The target is a YoeB family toxin of a type II toxin-antitoxin system from Lactiplantibacillus.

Target sequence: MIFESLDEIEKLPVKYQVIPYKKVVTKDLPKLDRLNLRSDFDEIVEILRRKPQAHLRHNEKLSGYTSQGQRSMRINQKHRVVFSIGKTEVFIWSAWGHYTKR

Starting nanobody, numbered sequentially along the chain: QVQLVESGGGLVQAGGSLRLSCAASGSGFRFINMGWYRQAPGKQRELVAAITSNGRIKYADSVKGRFTLSRDNAKNTVYLQMNSLKPEDTAVYYCNVKFFGDYWGQGTQVTVSS

Here is the predicted structure of the unmutated complex.
């Protein structure tokens, strides 16, 4: 049985440069700080730097023609990190919000 | 851009104590993953202690019970109180901040003589 955990991921070499969209740094992070969710976000960044395909934090492919191969990992029930995986980069597009199906 | 200023290293007798400090400055964002690594000659850099935003601290097994990491969030500064020092603790100690990548200080020498 292969077990994926944060401890095992943190032993992997860093392989990706994580690049946040401007609003993530200027708008989303301050809001996460106010909610004491920054540590959850930081854990996601450490996963993305090493193994962005890891089966942690409900890592799932986003659907829809505008997603263009984007994925998400959960910060909590309300908020997610939306990202895409390049050859040597991981781009973070959002770290705030979530759409529920209606 | 993150800048790191380390201080507190030096020469101490075995059994003695030192207190390292590392102040982070830059963009004005709060830095929440801060810590200390060390590298002895001929060895790879290893984690000593690190602290997260929720106050959780991870220590290397070799330093548990002897070293204490603390943080002053108002100053973006971490402190490493090193007690009961051993010759095996001799190394260059590096401050680390994680913010979409790793930032490293220049290092401070700690030498423990027997």
């Amino acid at each position: 049985m292969i077990f994926e955990s944060l401890d095992e991921i943190e032993k992997l070499p860093v392989k990706y440069q994580v690049i946040p969209y401007k609003k993530v740094v200027t708008k989303d992070l301050p809001k996460l700080d106010r909610l004491n969710l920054r540590s959850d976000f930081d854990e996601i960044v450490e996963i993305l730097r090493r193994k962005p395909q890891a089966h942690l934090r409900h890592n799932e492919k986003l659907s829809g023609y505008t997603s263009q191969g984007q994925r998400s990992m959960r910060i909590n029930q309300k908020h997610r990190v939306v990202f895409s995986i390049g050859k040597t980069e991981v781009f973070i597009w959002s770290a705030w919000g979530h759409y529920t199906k209606r | 851009q993150v800048q790191l200023v380390e201080s507190g290293g030096g020469l101490v007798q075995a059994g003695g104590s030192l207190r390292l400090s590392c102040a982070a400055s830059g963009s004005g964002f709060r830095f929440i993953n801060m810590g200390w690594y060390r590298q002895a000659p001929g060895k790879q850099r290893e984690l000593v202690a690190a602290i997260t935003s929720n106050g959780r601290i991870k220590y290397a097994d070799s330093v548990k019970g002897r070293f204490t990491l603390s943080r002053d969030n108002a100053k973006n500064t971490v402190y490493l109180q090193m007690n009961s020092l051993k010759p095996e603790d001799t190394a260059v100690y590096y401050c680390n901040v994680k913010f979409f990548g790793d930032y490293w200080g220049q290092g401070t020498q700690v030498t423990v003589s027997s």

All structures and effects on binding described here are computed, and none has been measured.

## Round 1: R30Q and S53W

Together, R30Q in CDR1 and S53W in CDR2 are predicted to destabilize the complex. In the starting nanobody, R30 only grazes the target's D33 and R38, while S53 hydrogen-bonds to the backbone of target S39. The variant has no reliable pose. Tryptophan may be too bulky to replace that hydroxyl, but the two effects cannot be separated, and both changes are dropped.

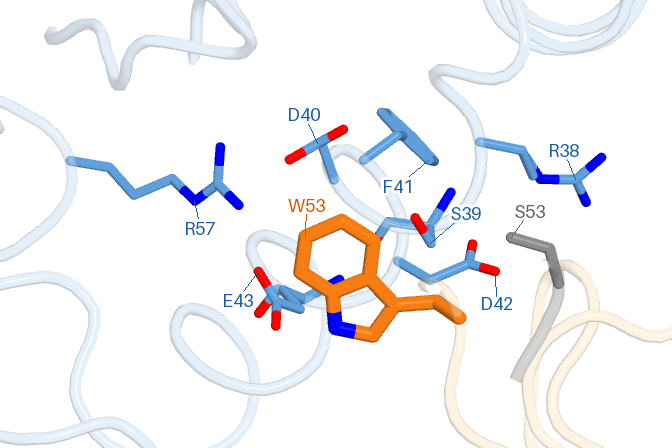
S53W is overlaid on the parent's pose near target R38, S39 and D42, with the old side chain gray, the new one orange and target residues blue. The close-ups each come from a single predicted structure, whose polar contacts are dashed; a bond that most other predictions lack is treated as absent in the text.

## Round 2: N54T and D102Q

With N54T in CDR2 and D102Q in CDR3, the design ranks lower. The binder's N54 merely brushes target S39, whereas its D102 forms a salt bridge with target R49. Neutral glutamine cannot keep that charge pairing, a plausible cost, although the variant's placement is too uncertain to confirm it. The parent sequence stays.

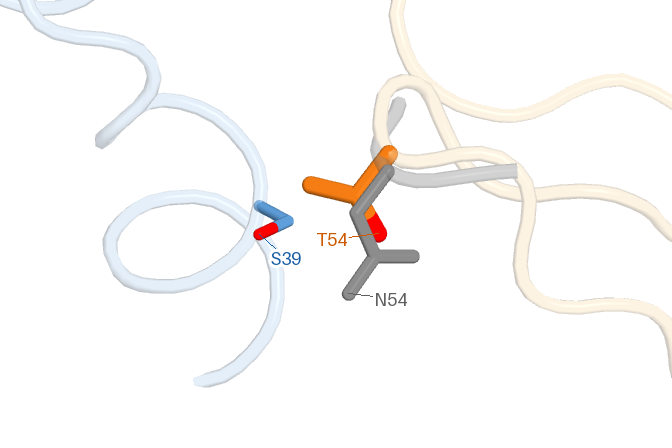
N54T is overlaid on the parent's pose beside target S39.

## Round 3: N33S and F100L

Combining N33S in CDR1 with F100L in CDR3 weakens the modelled interaction. The binder's N33 hardly touches target D42, but F100 rests in a hydrophobic pocket formed by target V18, P20, V25, L29, F41, V45 and I92. Leucine is also nonpolar, yet smaller and branched, so it may fill the pocket poorly. No dependable pose emerges, and neither change is kept.

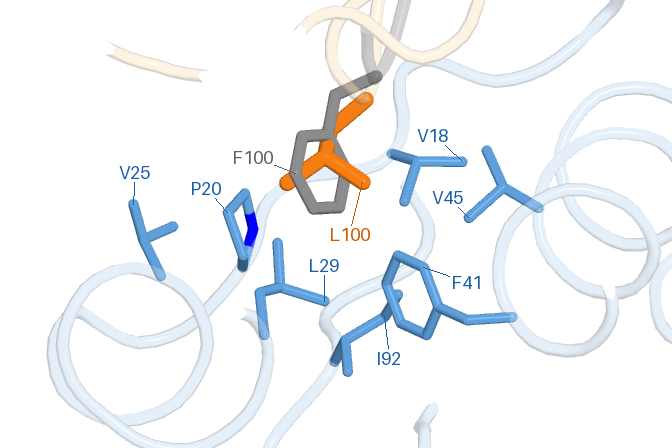
F100L is shown among target V18, P20, V25, L29, F41, V45 and I92.

## Round 4: G28F and I32Y

Two CDR1 changes, G28F and I32Y, are predicted to improve binding greatly. The binder's G28 has no steady contact, while the new F28 lies against target V25. I32 skims target R38 and D42, and Y32 skims only R38.

The nanobody also shifts, bringing its F31 against target V25, T26 and P30. Its K98 moves away from the like-charged target R49, though F100 loses target V45 and D102 loses its salt bridge. Burying more nonpolar surface under CDR1 probably outweighs these losses, but neither change can be credited alone. This variant becomes the parent sequence.

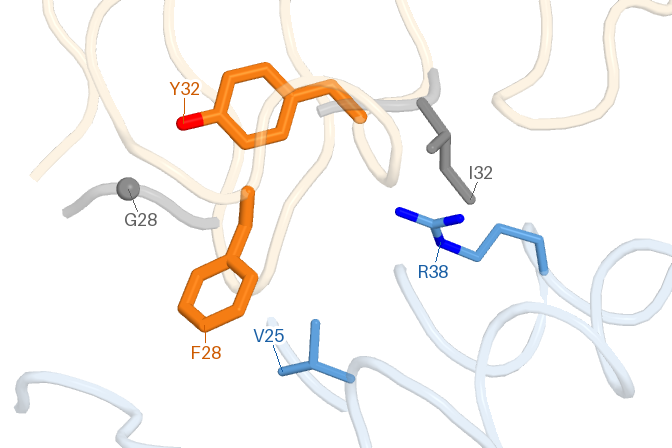
G28F and I32Y are shown with target V25 and R38, with the old binder overlaid on the new pose.

## Round 5: N33H and I57T

The pair N33H in CDR1 and I57T in CDR2 ranks higher. In the parent's pose, the binder's N33 lies against target R38 and hydrogen-bonds to it. Histidine keeps both interactions and adds a hydrogen bond to target D33. Its ring can both donate and accept hydrogen bonds, which may suit this patch of mixed charge. Binder position 57 makes no lasting contact with either side chain, so the contacts point toward H33 without isolating it. Both changes carry forward.

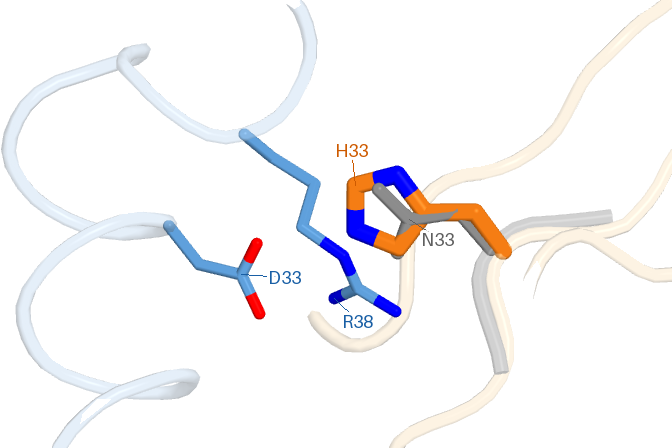
N33H is shown with target D33 and R38.

## Round 6: H33Q and S53Y

Predicted binding is sharply reduced by H33Q together with S53Y. In the parent, the binder's H33 and S53 both hydrogen-bond to target D33, and H33 also engages target R38. Glutamine lacks the flat ring, and tyrosine holds its hydroxyl much farther out than serine does. Either could upset this polar cluster, but the variant cannot be placed with confidence. It is set aside.

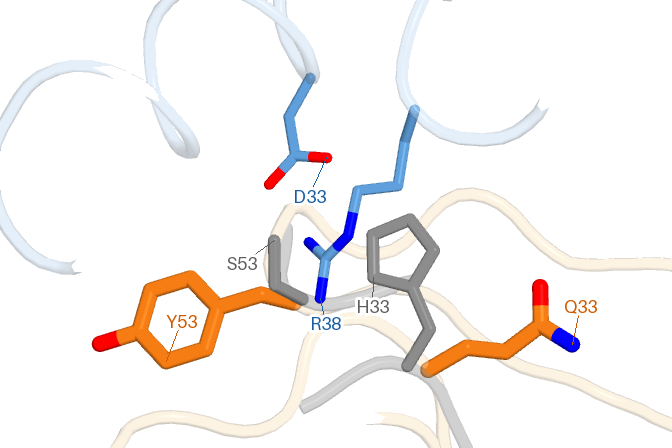
S53Y and H33Q are overlaid on the parent's pose near target D33 and R38.

## Round 7: Y32I and R56H

Y32I, which restores the starting residue, and R56H in CDR2 leave the design ranked far lower, without a trustworthy pose. The binder's Y32 has only a glancing contact with target R38, while R56 hydrogen-bonds to target N36. Histidine may be too short to make that bond, and Y32 may support the loop in ways its contacts do not reveal. The parent sequence keeps both residues.

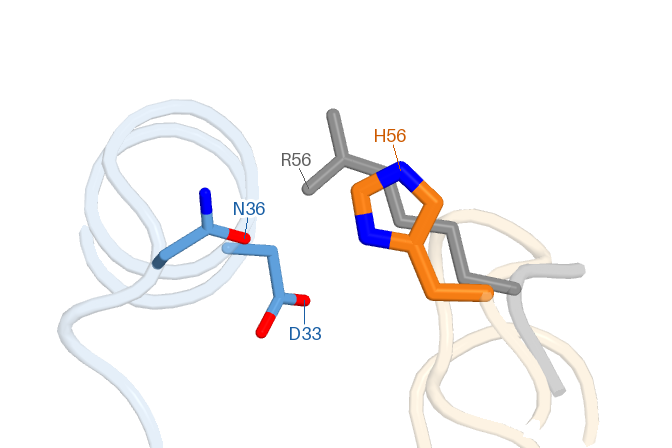
R56H is overlaid on the parent's pose near target D33 and N36.

## Round 8: Y32E and N54W

When Y32E is paired with N54W, the modelled interaction gets much weaker. The binder's Y32 just reaches target R38, N54 has no regular partner, and the variant finds no clear pose. These sparse contacts do not explain so large a drop, though they caution against assuming that a lightly engaged position is free to vary. Both changes are discarded.

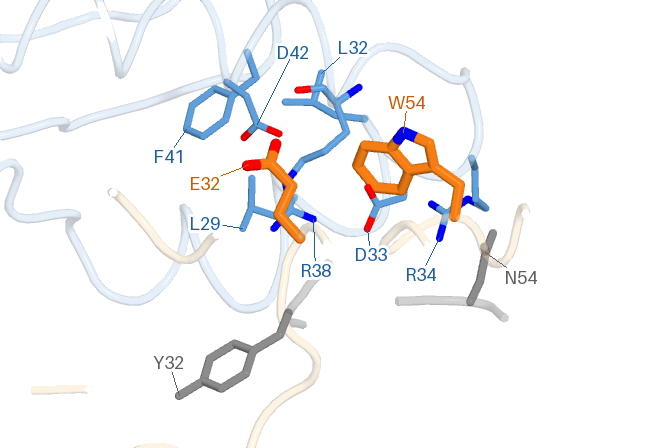
N54W and Y32E are overlaid on the parent's pose, with target residues including D33, R34, R38 and D42.

## Round 9: F31I

On its own, F31I in CDR1 is predicted to impair binding severely. The binder's F31 covers target V25, T26 and P30, and its backbone hydrogen-bonds to target R38. With isoleucine, the pose becomes uncertain. Hydrophobicity alone therefore seems insufficient here: a broad, flat ring probably spans this helical surface better than a compact, branched side chain. F31 stays.

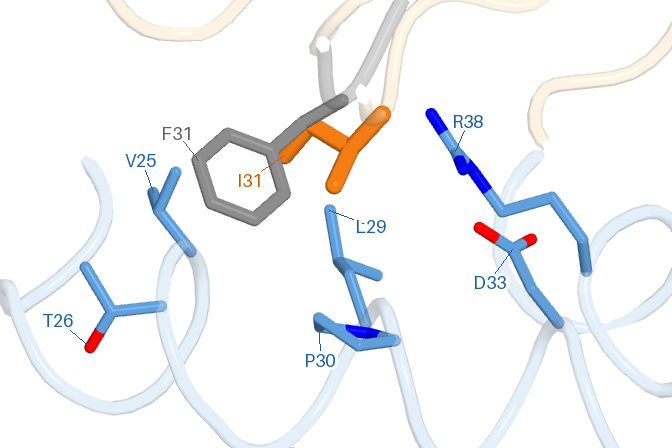
F31I is shown with target V25, T26, L29, P30, D33 and R38.

## Round 10: G101N

The single CDR3 change G101N is predicted to stabilize the complex. The binder's G101 only skirts target V45, E46 and R49. Asparagine instead sits against target Q17 and hydrogen-bonds to the backbone of target V18. A short amide is a natural partner for exposed backbone on a strand, and it may secure the loop beside the F100 pocket.

The pose adjusts as well. The binder's F28 gains target T26, F31 moves from target V25 and T26 to L29 and D33, and H33 gives up its bond to target D33. N101 joins the parent sequence.

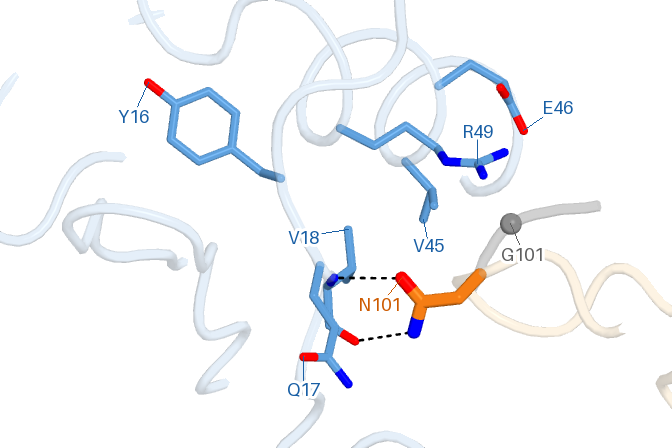
G101N is shown with target Y16, Q17, V18, V45, E46 and R49.

## Round 11: F31Y and F100W

Making F31Y and F100W together ranks far lower. The binder's F31 now contacts target L29, P30 and D33, while F100 nestles among target V18, P20, V25, F41 and I92. Both replacements remain aromatic, but each adds bulk and a polar group, which a close-fitting site may not accommodate. No convincing pose shows which matters more, and both phenylalanines are retained.

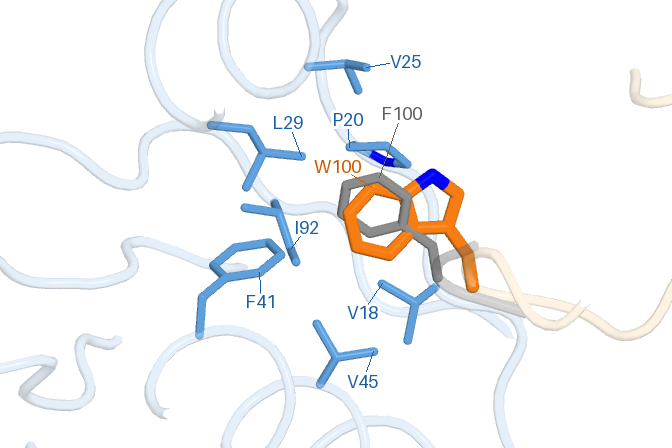
F100W is shown among target V18, P20, V25, L29, F41, V45 and I92.

## Round 12: R30V and K98D

R30V in CDR1 and K98D in CDR3 are predicted to destabilize the complex strongly. In the current parent, the binder's R30 forms a salt bridge with target D33, and K98 forms one with target E46 despite lying near the positive R49. Valine removes the first pairing, and aspartate would put a negative charge near E46. Either could account for the unsettled pose. The parent sequence is unchanged.

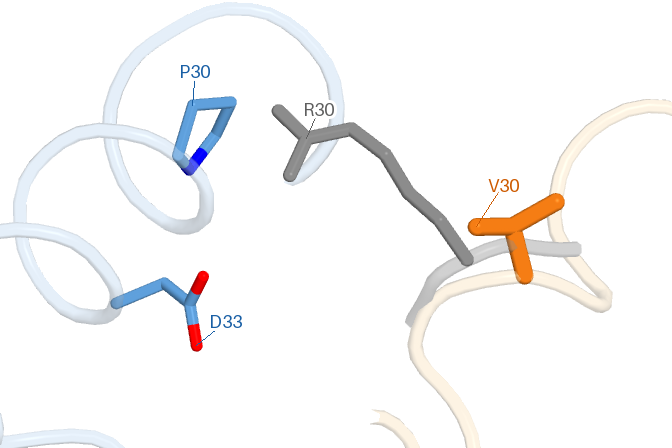
R30V is overlaid on the parent's pose near target P30 and D33.

## Round 13: F100Q

With F100Q alone, predicted binding falls steeply and no firm pose remains. The binder loses the ring that fits among target V18, P20, V25, F41 and I92. These nonpolar side chains offer little to repay an amide for leaving water, which likely explains the result. This round isolates position 100 and supports its role as an anchor, so F100 is kept.

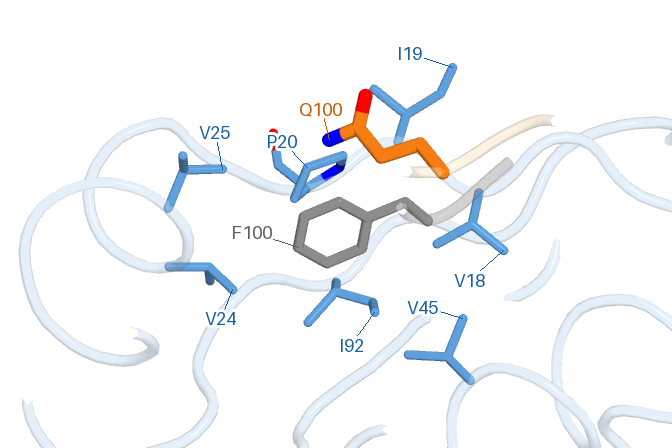
F100Q is overlaid on the parent's pose near target V18, P20, V25, V45 and I92.

## Round 14: F31P

F31P makes the modelled interaction far weaker. The binder's F31 packs against target L29, P30 and D33 and bonds to R38 through its backbone, but proline holds no steady contact. The binder's H33 also loses target R38 and D42. New contacts, from binder Y32 and S53 to target D42 and from F100 to target L29, do not make up the difference. As with isoleucine, losing the aromatic ring is a likely cause, and proline may also distort the loop. The change is rejected.

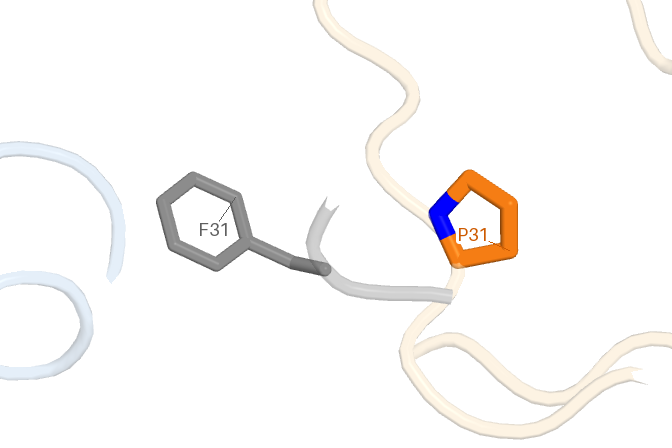
F31P is shown with the old binder overlaid on the new pose, with no target residue close enough to draw.

## Round 15: S53G and D102N

The combination of S53G and D102N is predicted to impair binding markedly. In this parent, the binder's S53 hydrogen-bonds to target R38, and D102 again has its salt bridge with target R49. Glycine loses the hydrogen bond, and asparagine, similar to aspartate in shape but uncharged, scarcely reaches R49. Binder F99 gains contact with target L29, apparently too little to offset the polar losses. Neither change carries forward.

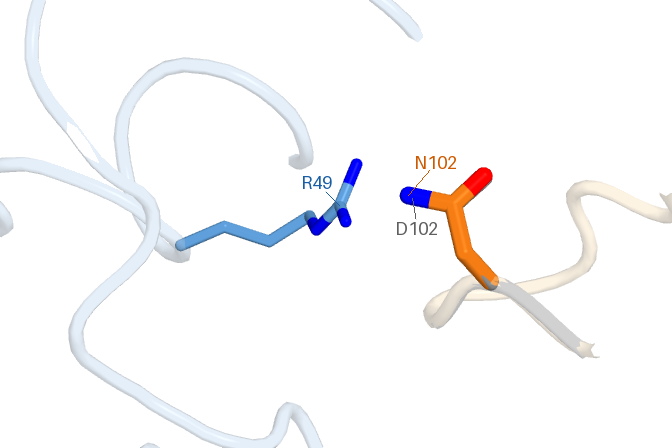
D102N is shown beside target R49.

## Round 16: F100Y and D102K

A variant carrying F100Y and D102K ranks much lower. Tyrosine brings a hydroxyl to the nonpolar pocket where the binder's F100 meets target V18, P20 and F41. Lysine replaces the acidic partner of target R49 with a like charge. Both are plausible liabilities, and with no reliable pose their shares are unknown. The parent sequence stands.

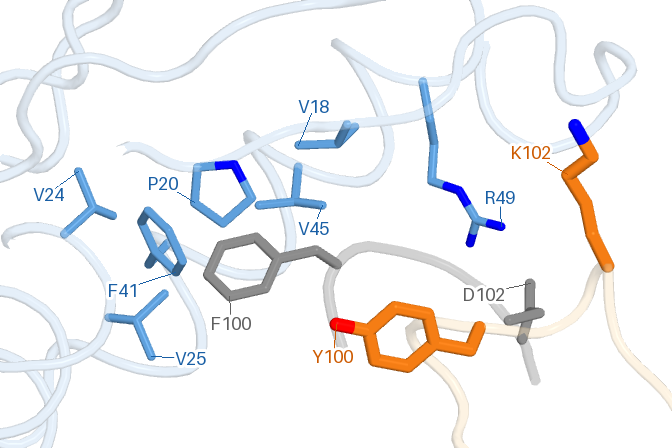
F100Y and D102K are overlaid on the parent's pose near target V18, P20, F41 and R49.

## Round 17: H33D and K98A

Predicted binding is greatly reduced with H33D and K98A, and the binder's position is left in doubt. Its H33 lies against target R38 and hydrogen-bonds to both R38 and D42, so an aspartate might attract the arginine but repel D42. Alanine removes any repulsion between binder K98 and target R49, but also the salt bridge to target E46. Both changes are dropped.

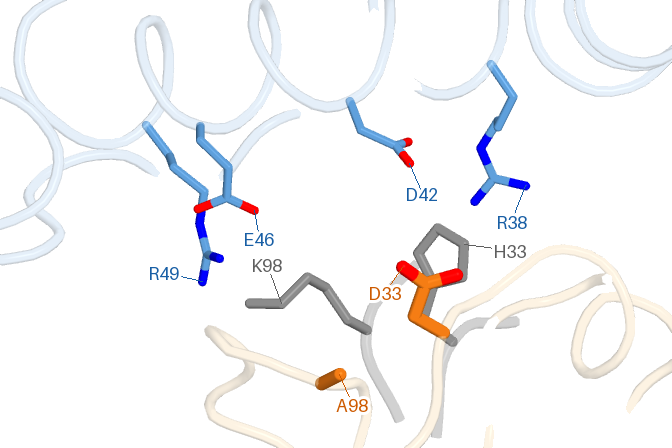
H33D and K98A are overlaid on the parent's pose near target R38, D42, E46 and R49.

## Round 18: F100L and N101W

The neighboring changes F100L and N101W are predicted to destabilize the complex substantially. Leucine again offers less surface to the pocket that the binder's F100 fills. Tryptophan replaces the small amide that touches target Q17 and bonds to the V18 backbone. The variant has no well-defined pose, so poor filling and crowding both remain possible causes. It is not adopted.

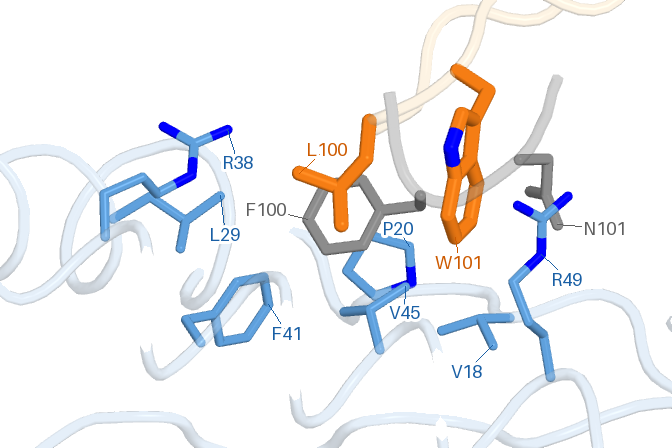
F100L and N101W are shown with target residues including V18, P20, F41, V45 and R49.

## The resulting design

The best design comes from round 10 and carries G28F, I32Y, N33H, I57T and G101N. It ranks far above the starting nanobody, and its interface is predicted with confidence.

Final sequence: QVQLVESGGGLVQAGGSLRLSCAASGSFFRFYHMGWYRQAPGKQRELVAAITSNGRTKYADSVKGRFTLSRDNAKNTVYLQMNSLKPEDTAVYYCNVKFFNDYWGQGTQVTVSS

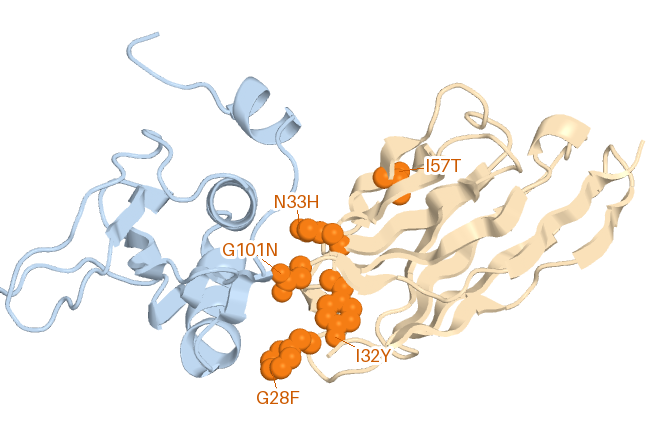
The whole final complex is shown with the target pale blue, the binder pale orange and the side chains that differ from the start as orange spheres.

## What this target wants from a binder

The predictions favor a nonpolar core built from phenylalanines. Binder F100 fills the pocket of target V18, P20, V25, F41 and I92, and F31 covers target L29, P30 and D33. These positions have the clearest support, since single changes at either greatly weaken predicted binding. Binder F28 and F99 extend the packing over target V25.

Around that core, the predictions favor well-matched polar groups. Binder N101, the one gain isolated by a single change, bonds to the backbone of target V18. Binder H33 bridges target R38 and D42, and the small hydroxyl of S53 also meets R38. Positive side chains at binder positions 30 and 98 pair with target D33 and E46, and a negative one at 102 pairs with target R49. Apart from N101, the evidence for these comes from modelled contacts and paired changes, so it is less certain.

The predictions argue against aliphatic or proline replacements for the binder's F31, a polar side chain in the F100 pocket and, more tentatively, other rings or leucine there. They also disfavor variants that put bulk at position 53, replace Y32, or remove or reverse the charges in the salt bridges.